Student: How does a small protein grip a surface where greasy side chains lie among charged ones? My target is RfaH, a Vibrio regulator of transcription and translation, and my binder has 66 residues.

Target: MKRWFLIYCKRHEQKRAYQNLTNQKVECFYPKILVSSFSDGKAKKSEVPICPSYMFVRFDDEHGKMFSAIRSTRGVVDFIRFGSYPKEVPAALILALKSICSHEGASIEGENEGLEKHSLYSYCDKLGTIVKENNVEHREMMFVRMLSESRC

Starting binder: SEEAEFDRVAKNLEEAFRVIGNEEGLKGLERFVKAVKKEAEEKGEDPFDVFMRRFVSSKNPFRAAQ

Tutor: It has to cover the nonpolar parts while leaving polar groups with partners or water. All structures and outcomes here are computed rather than measured, so real binding may differ.

Student: Suppose the starting binder acquires valine in place of Met52 and tyrosine in place of Asn60. Which way does binding move?

Tutor: Upward, by prediction. In helix 3, Met52 lies against the target's Leu115, Lys117 and Leu120, while the shorter valine keeps only Lys117. In the following loop, Asn60 has no steady partner, and tyrosine grazes the target's Glu104 and Ala106. These contacts hardly explain the gain, but both edits enter the current lead.

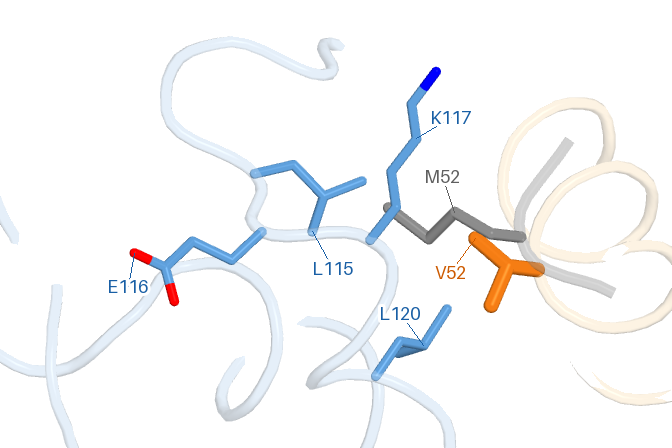
Valine in place of Met52 near Leu115, Lys117 and Leu120, with the old side chain gray, the new one orange and target residues blue. In every panel, a dashed line is a polar contact in that particular model; the text counts only contacts that most of the models share.

Student: How would serine in place of Asn12, with leucine in place of Phe48, change the interaction?

Tutor: It is predicted to weaken greatly. Asn12, in helix 1, hydrogen-bonds to the target's Asp125, Thr129 and Lys132, a network serine seems too short to span. In helix 3, position 48 trades the target's Tyr121 for Lys117. The binder shifts, and its Arg8 loses a salt bridge to Asp125.

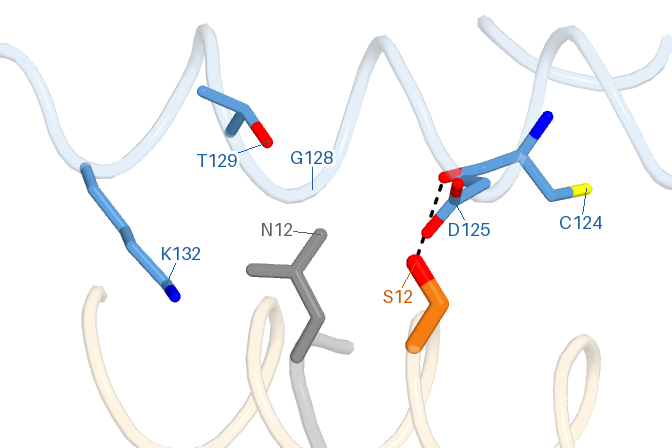
Serine in place of Asn12, with the target's Asp125, Thr129 and Lys132.

Student: Does the current lead gain or lose affinity with phenylalanine in place of both Lys59 and Tyr60?

Tutor: It loses predicted affinity. Both loop residues only skim the target beforehand. Afterwards Phe59 brushes the target's Ile108, and Phe60 rests on Ala106 and Ile108. Losing a charge and a hydroxyl may cost more than this packing returns.

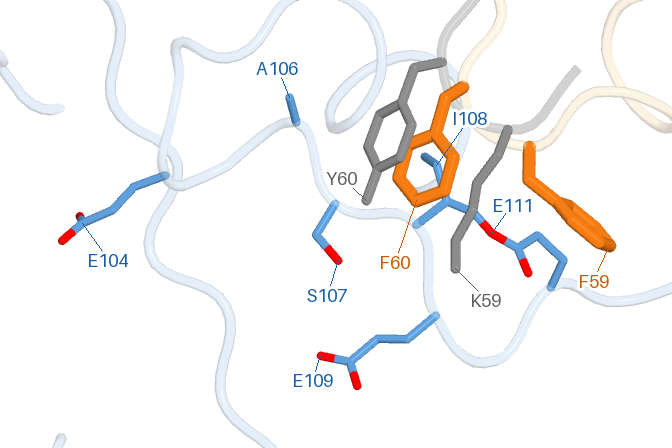
Phenylalanine in place of Lys59 and Tyr60, with the target's Ala106 and Ile108.

Student: Does histidine in place of Asn22, with glutamate in place of Pro61, make it stick better?

Tutor: No, predicted binding is far worse, with no reliable placement on the target. These loop residues originally make glancing contacts, Asn22 with the target's Leu34 and Ile100, Pro61 with Ser99. Perhaps proline's rigidity shapes its loop, but the edits cannot be separated.

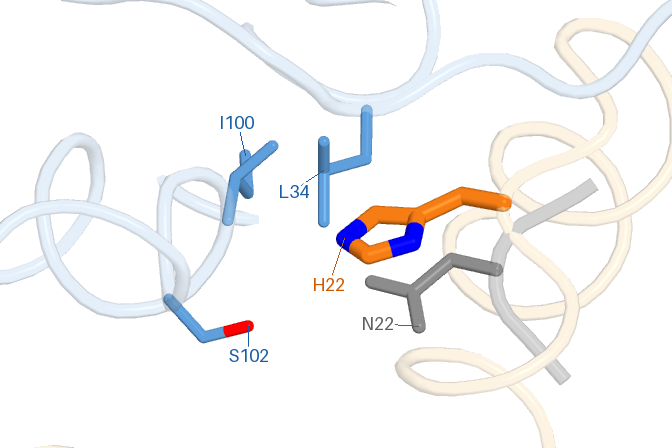
Histidine in place of Asn22, with the target's Leu34 and Ile100.

Student: Where does binding go with tyrosine in place of both Glu15 and Lys59?

Tutor: Steeply downward, most likely; the docking becomes uncertain. Glu15, in helix 1, forms a salt bridge with the target's Lys132 that neutral tyrosine cannot reproduce. Lys59 only grazes the target's Ala106 and Ser107, though its replacement could matter too.

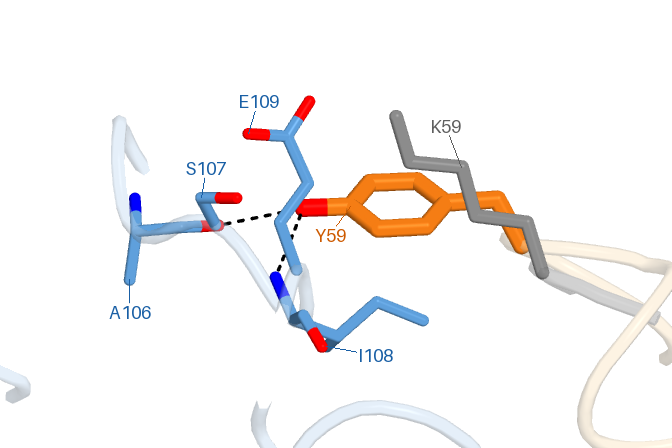
Tyrosine in place of Lys59, with the target's Ala106 and Ser107.

Student: What would lysine in place of Val19 do to the interaction?

Tutor: It likely wouldn't change it. Either side chain on helix 1 leans against the target's Lys132. Lysine's hydrocarbon stem may stand in for valine while its charge stays in water. The current lead keeps valine.

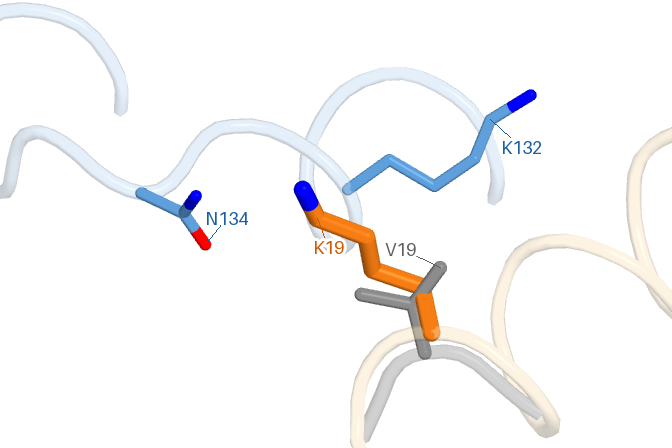
Lysine in place of Val19, with the target's Lys132 and Asn134.

Student: Is affinity gained or lost with tryptophan in place of Phe6 and proline in place of Phe62?

Tutor: Much is predicted to be lost, and no dependable arrangement emerges. Phe6, in helix 1, has no steady target partner, whereas Phe62, in the terminal loop, covers the target's Ser99. Proline removes that aromatic face and restricts the backbone, while tryptophan might crowd the binder's fold.

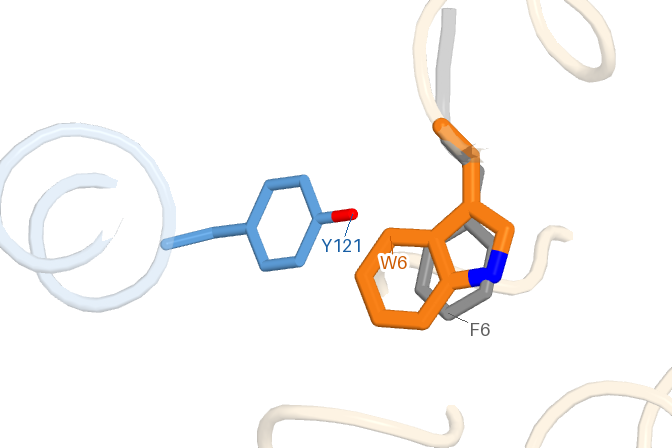
Tryptophan in place of Phe6 near the target's Tyr121, with the variant laid onto the earlier pose.

Student: Would leucine in place of Tyr60 and glutamine in place of Phe62 improve the hold?

Tutor: No, the modelled hold is much poorer. Leu60 just brushes the target's Ile108, and Gln62 gives up the contact with Ser99. Both steps that replace Phe62 fare badly, suggesting its ring matters, though neither isolates it.

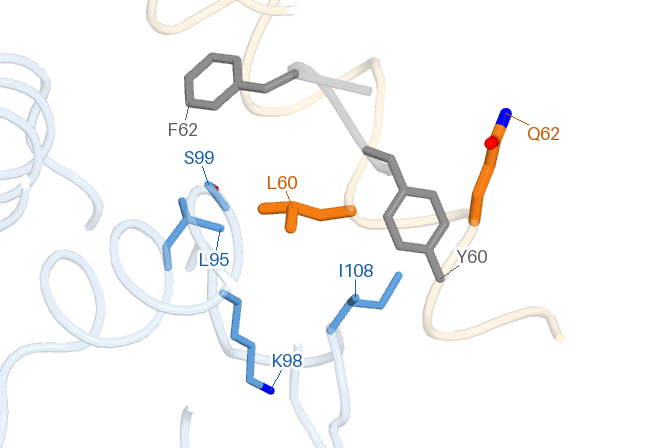
Leucine in place of Tyr60 and glutamine in place of Phe62 near the target's Ser99 and Ile108, with the old binder laid onto the new pose.

Student: If the current lead takes arginine in place of Ile20, which way does binding move?

Tutor: Upward, most likely. At the end of helix 1, isoleucine contacts the target's Ile33 and makes a backbone hydrogen bond with Ser36. Arginine gives up that bond but lies along Ile33, Leu34 and Val131, hydrogen-bonding to Asn134 and the backbones of Val131 and Glu133. A greasy stem with a polar tip seems to suit this spot, despite the target's positive Arg139 nearby. Arg20 is carried forward.

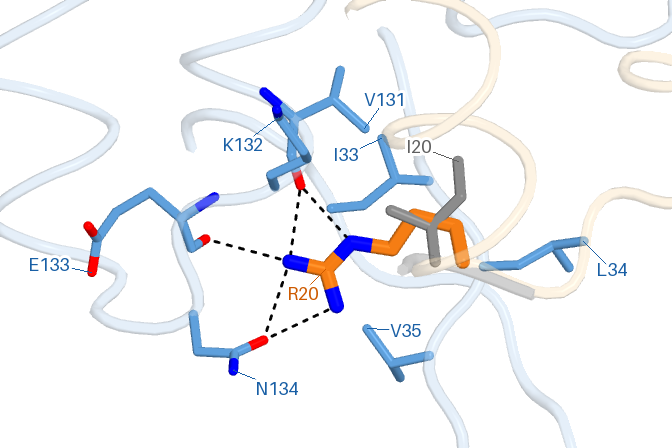
Arginine in place of Ile20, with the target's Ile33, Leu34, Val131, Glu133 and Asn134.

Student: How would valine in place of Phe48 affect the interaction?

Tutor: Hardly at all, by prediction. Valine still meets the target's Tyr121, which the binder's Phe6 and Val9 now also touch, perhaps compensating for the missing ring. Phe48 stays.

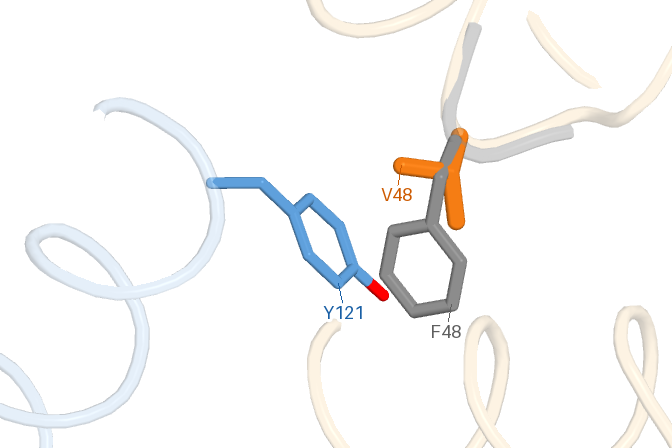
Valine in place of Phe48, with the target's Tyr121.

Student: What happens to affinity with tyrosine in place of Glu15, alanine in place of Phe17 and phenylalanine in place of Val56?

Tutor: Predicted affinity drops sharply, leaving the complex ill-defined. Again the glutamate that pairs with the target's Lys132 goes, as does the helix 1 ring covering Ile100. In helix 3, Val56 skims the target's Leu115 and Leu120, where phenylalanine might not fit.

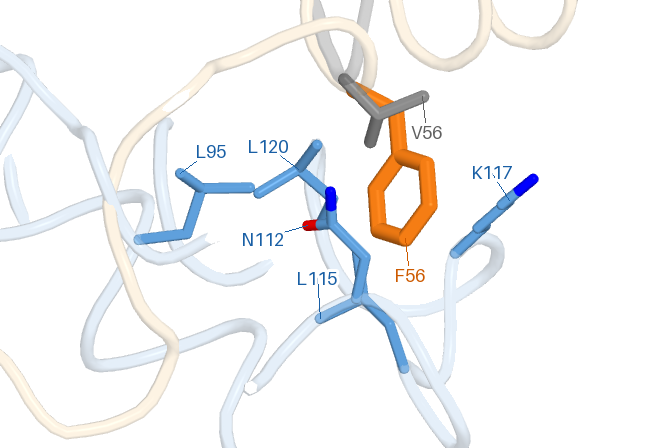
Phenylalanine in place of Val56 near the target's Leu115 and Leu120, with the variant laid onto the earlier pose.

Student: Does it stick better with lysine in place of Val19, aspartate in place of Asn22 and glutamate in place of Lys34?

Tutor: Yes, predicted binding improves. Positions 19 and 22 keep their target partners, Lys132 and Leu34, and the binder's position 34, in helix 2, has no steady contact either way. Farther off, the binder's Tyr60 settles onto the target's Leu95 and Lys98 and hydrogen-bonds to Glu111. Lys19 alone made no difference earlier, and the cause here is unclear. All three join the current lead.

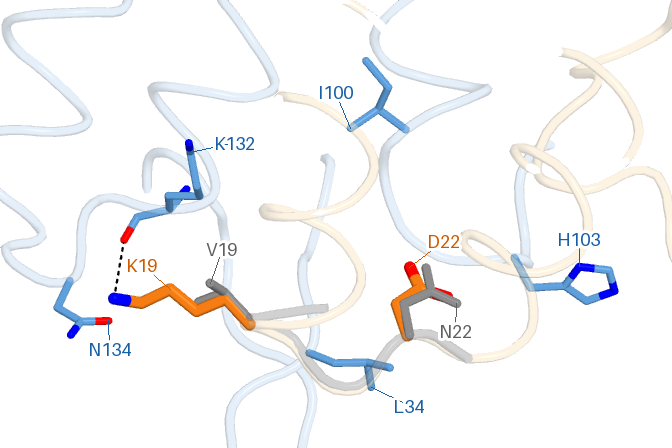
Aspartate in place of Asn22 and lysine in place of Val19, with the target's Leu34 and Lys132.

Student: Which direction does binding take with alanine in place of Glu24 and isoleucine in place of Phe55?

Tutor: Far downward, most likely. Position 24, in helix 2, has no steady target contact before or after. Phe55, in helix 3, spans the target's Leu95, Ser99, Leu120 and Cys124, while isoleucine reaches only the leucines. An underfilled patch is a plausible cause.

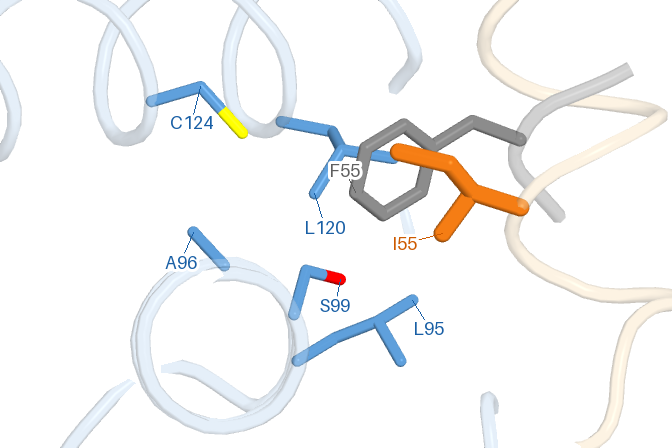
Isoleucine in place of Phe55, with the target's Leu95, Ser99, Leu120 and Cys124.

Student: How would glutamate in place of Arg20, leucine in place of Val52 and methionine in place of Pro61 alter the interaction?

Tutor: They are expected to weaken it severely, with no trustworthy fit. Glutamate might complement the target's Arg139, but it cannot donate arginine's hydrogen bonds to backbone carbonyls. Changing Val52, against the target's Lys117, or Pro61, beside Ser99, may contribute.

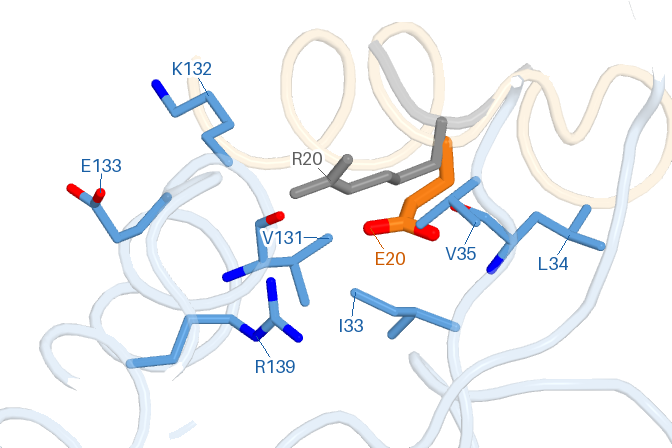
Glutamate in place of Arg20 near the target's Val131, Glu133 and Arg139, with the variant laid onto the earlier pose.

Student: Does affinity rise or fall with isoleucine in place of Leu13, tryptophan in place of Arg20 and glutamine in place of Phe55?

Tutor: Predicted affinity falls a long way, and the binder's position is uncertain. Leu13, in helix 1, nestles against the target's Ile100 and Cys124, where a differently branched chain may fit poorly. Tryptophan lacks arginine's array of donors, and glutamine brings a polar amide to Phe55's largely greasy patch.

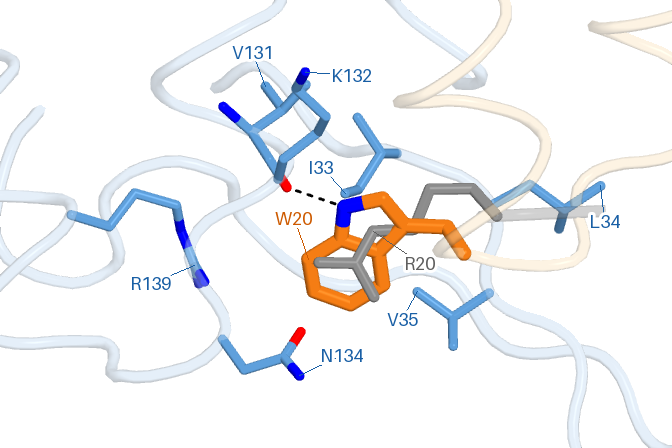
Tryptophan in place of Arg20, with the target's Ile33, Val131 and Asn134.

Student: Is sticking improved by histidine in place of Asn12, isoleucine in place of Arg20 and asparagine in place of Glu24?

Tutor: No, it is predicted to be far worse. His12 keeps hydrogen bonds to the target's Asp125, Thr129 and Lys132, and Asn24 grazes Lys45. Ile20 regains the backbone bond to the target's Ser36 but loses arginine's network, consistent with the earlier comparison at this position. The binder's Leu13 also slips off the target's Ile100, so histidine's bulk may play a part.

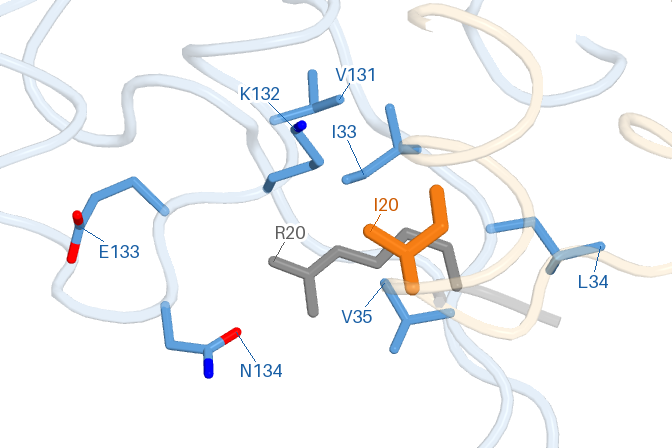
Isoleucine in place of Arg20, with the target's Ile33, Val131, Glu133 and Asn134.

Student: Which design comes out best overall?

Tutor: The one carrying Lys19, Arg20, Asp22, Glu34, Val52 and Tyr60. It is predicted to bind far better than the start, with a confidently modelled interface.

Final binder: SEEAEFDRVAKNLEEAFRKRGDEEGLKGLERFVEAVKKEAEEKGEDPFDVFVRRFVSSKYPFRAAQ

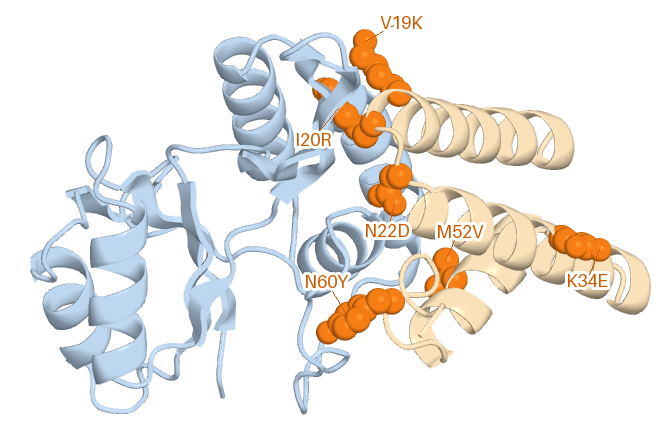
The final complex, target pale blue and binder pale orange, with side chains that differ from the start as orange spheres.

Student: So what does this target want?

Tutor: The predictions favor polar partners along helix 1: Arg8 for the target's Asp125, Asn12 for Asp125, Thr129 and Lys132, and Glu15 for Lys132. Arginine at 20, the only gain traced to one edit, combines packing with hydrogen bonds around the target's Val131 to Asn134. They also favor nonpolar cover from Leu13, Phe17, Phe55 and Phe62 over the target's Leu95, Ser99, Ile100, Leu120 and Cys124, with Tyr60 reaching Glu111. Binder position 19 tolerates valine or lysine, and 48 phenylalanine or valine. The predictions discourage replacing Asn12, Glu15, Arg20 or Pro61, or removing the rings at 17, 55 and 62, though most of these warnings rest on combined edits.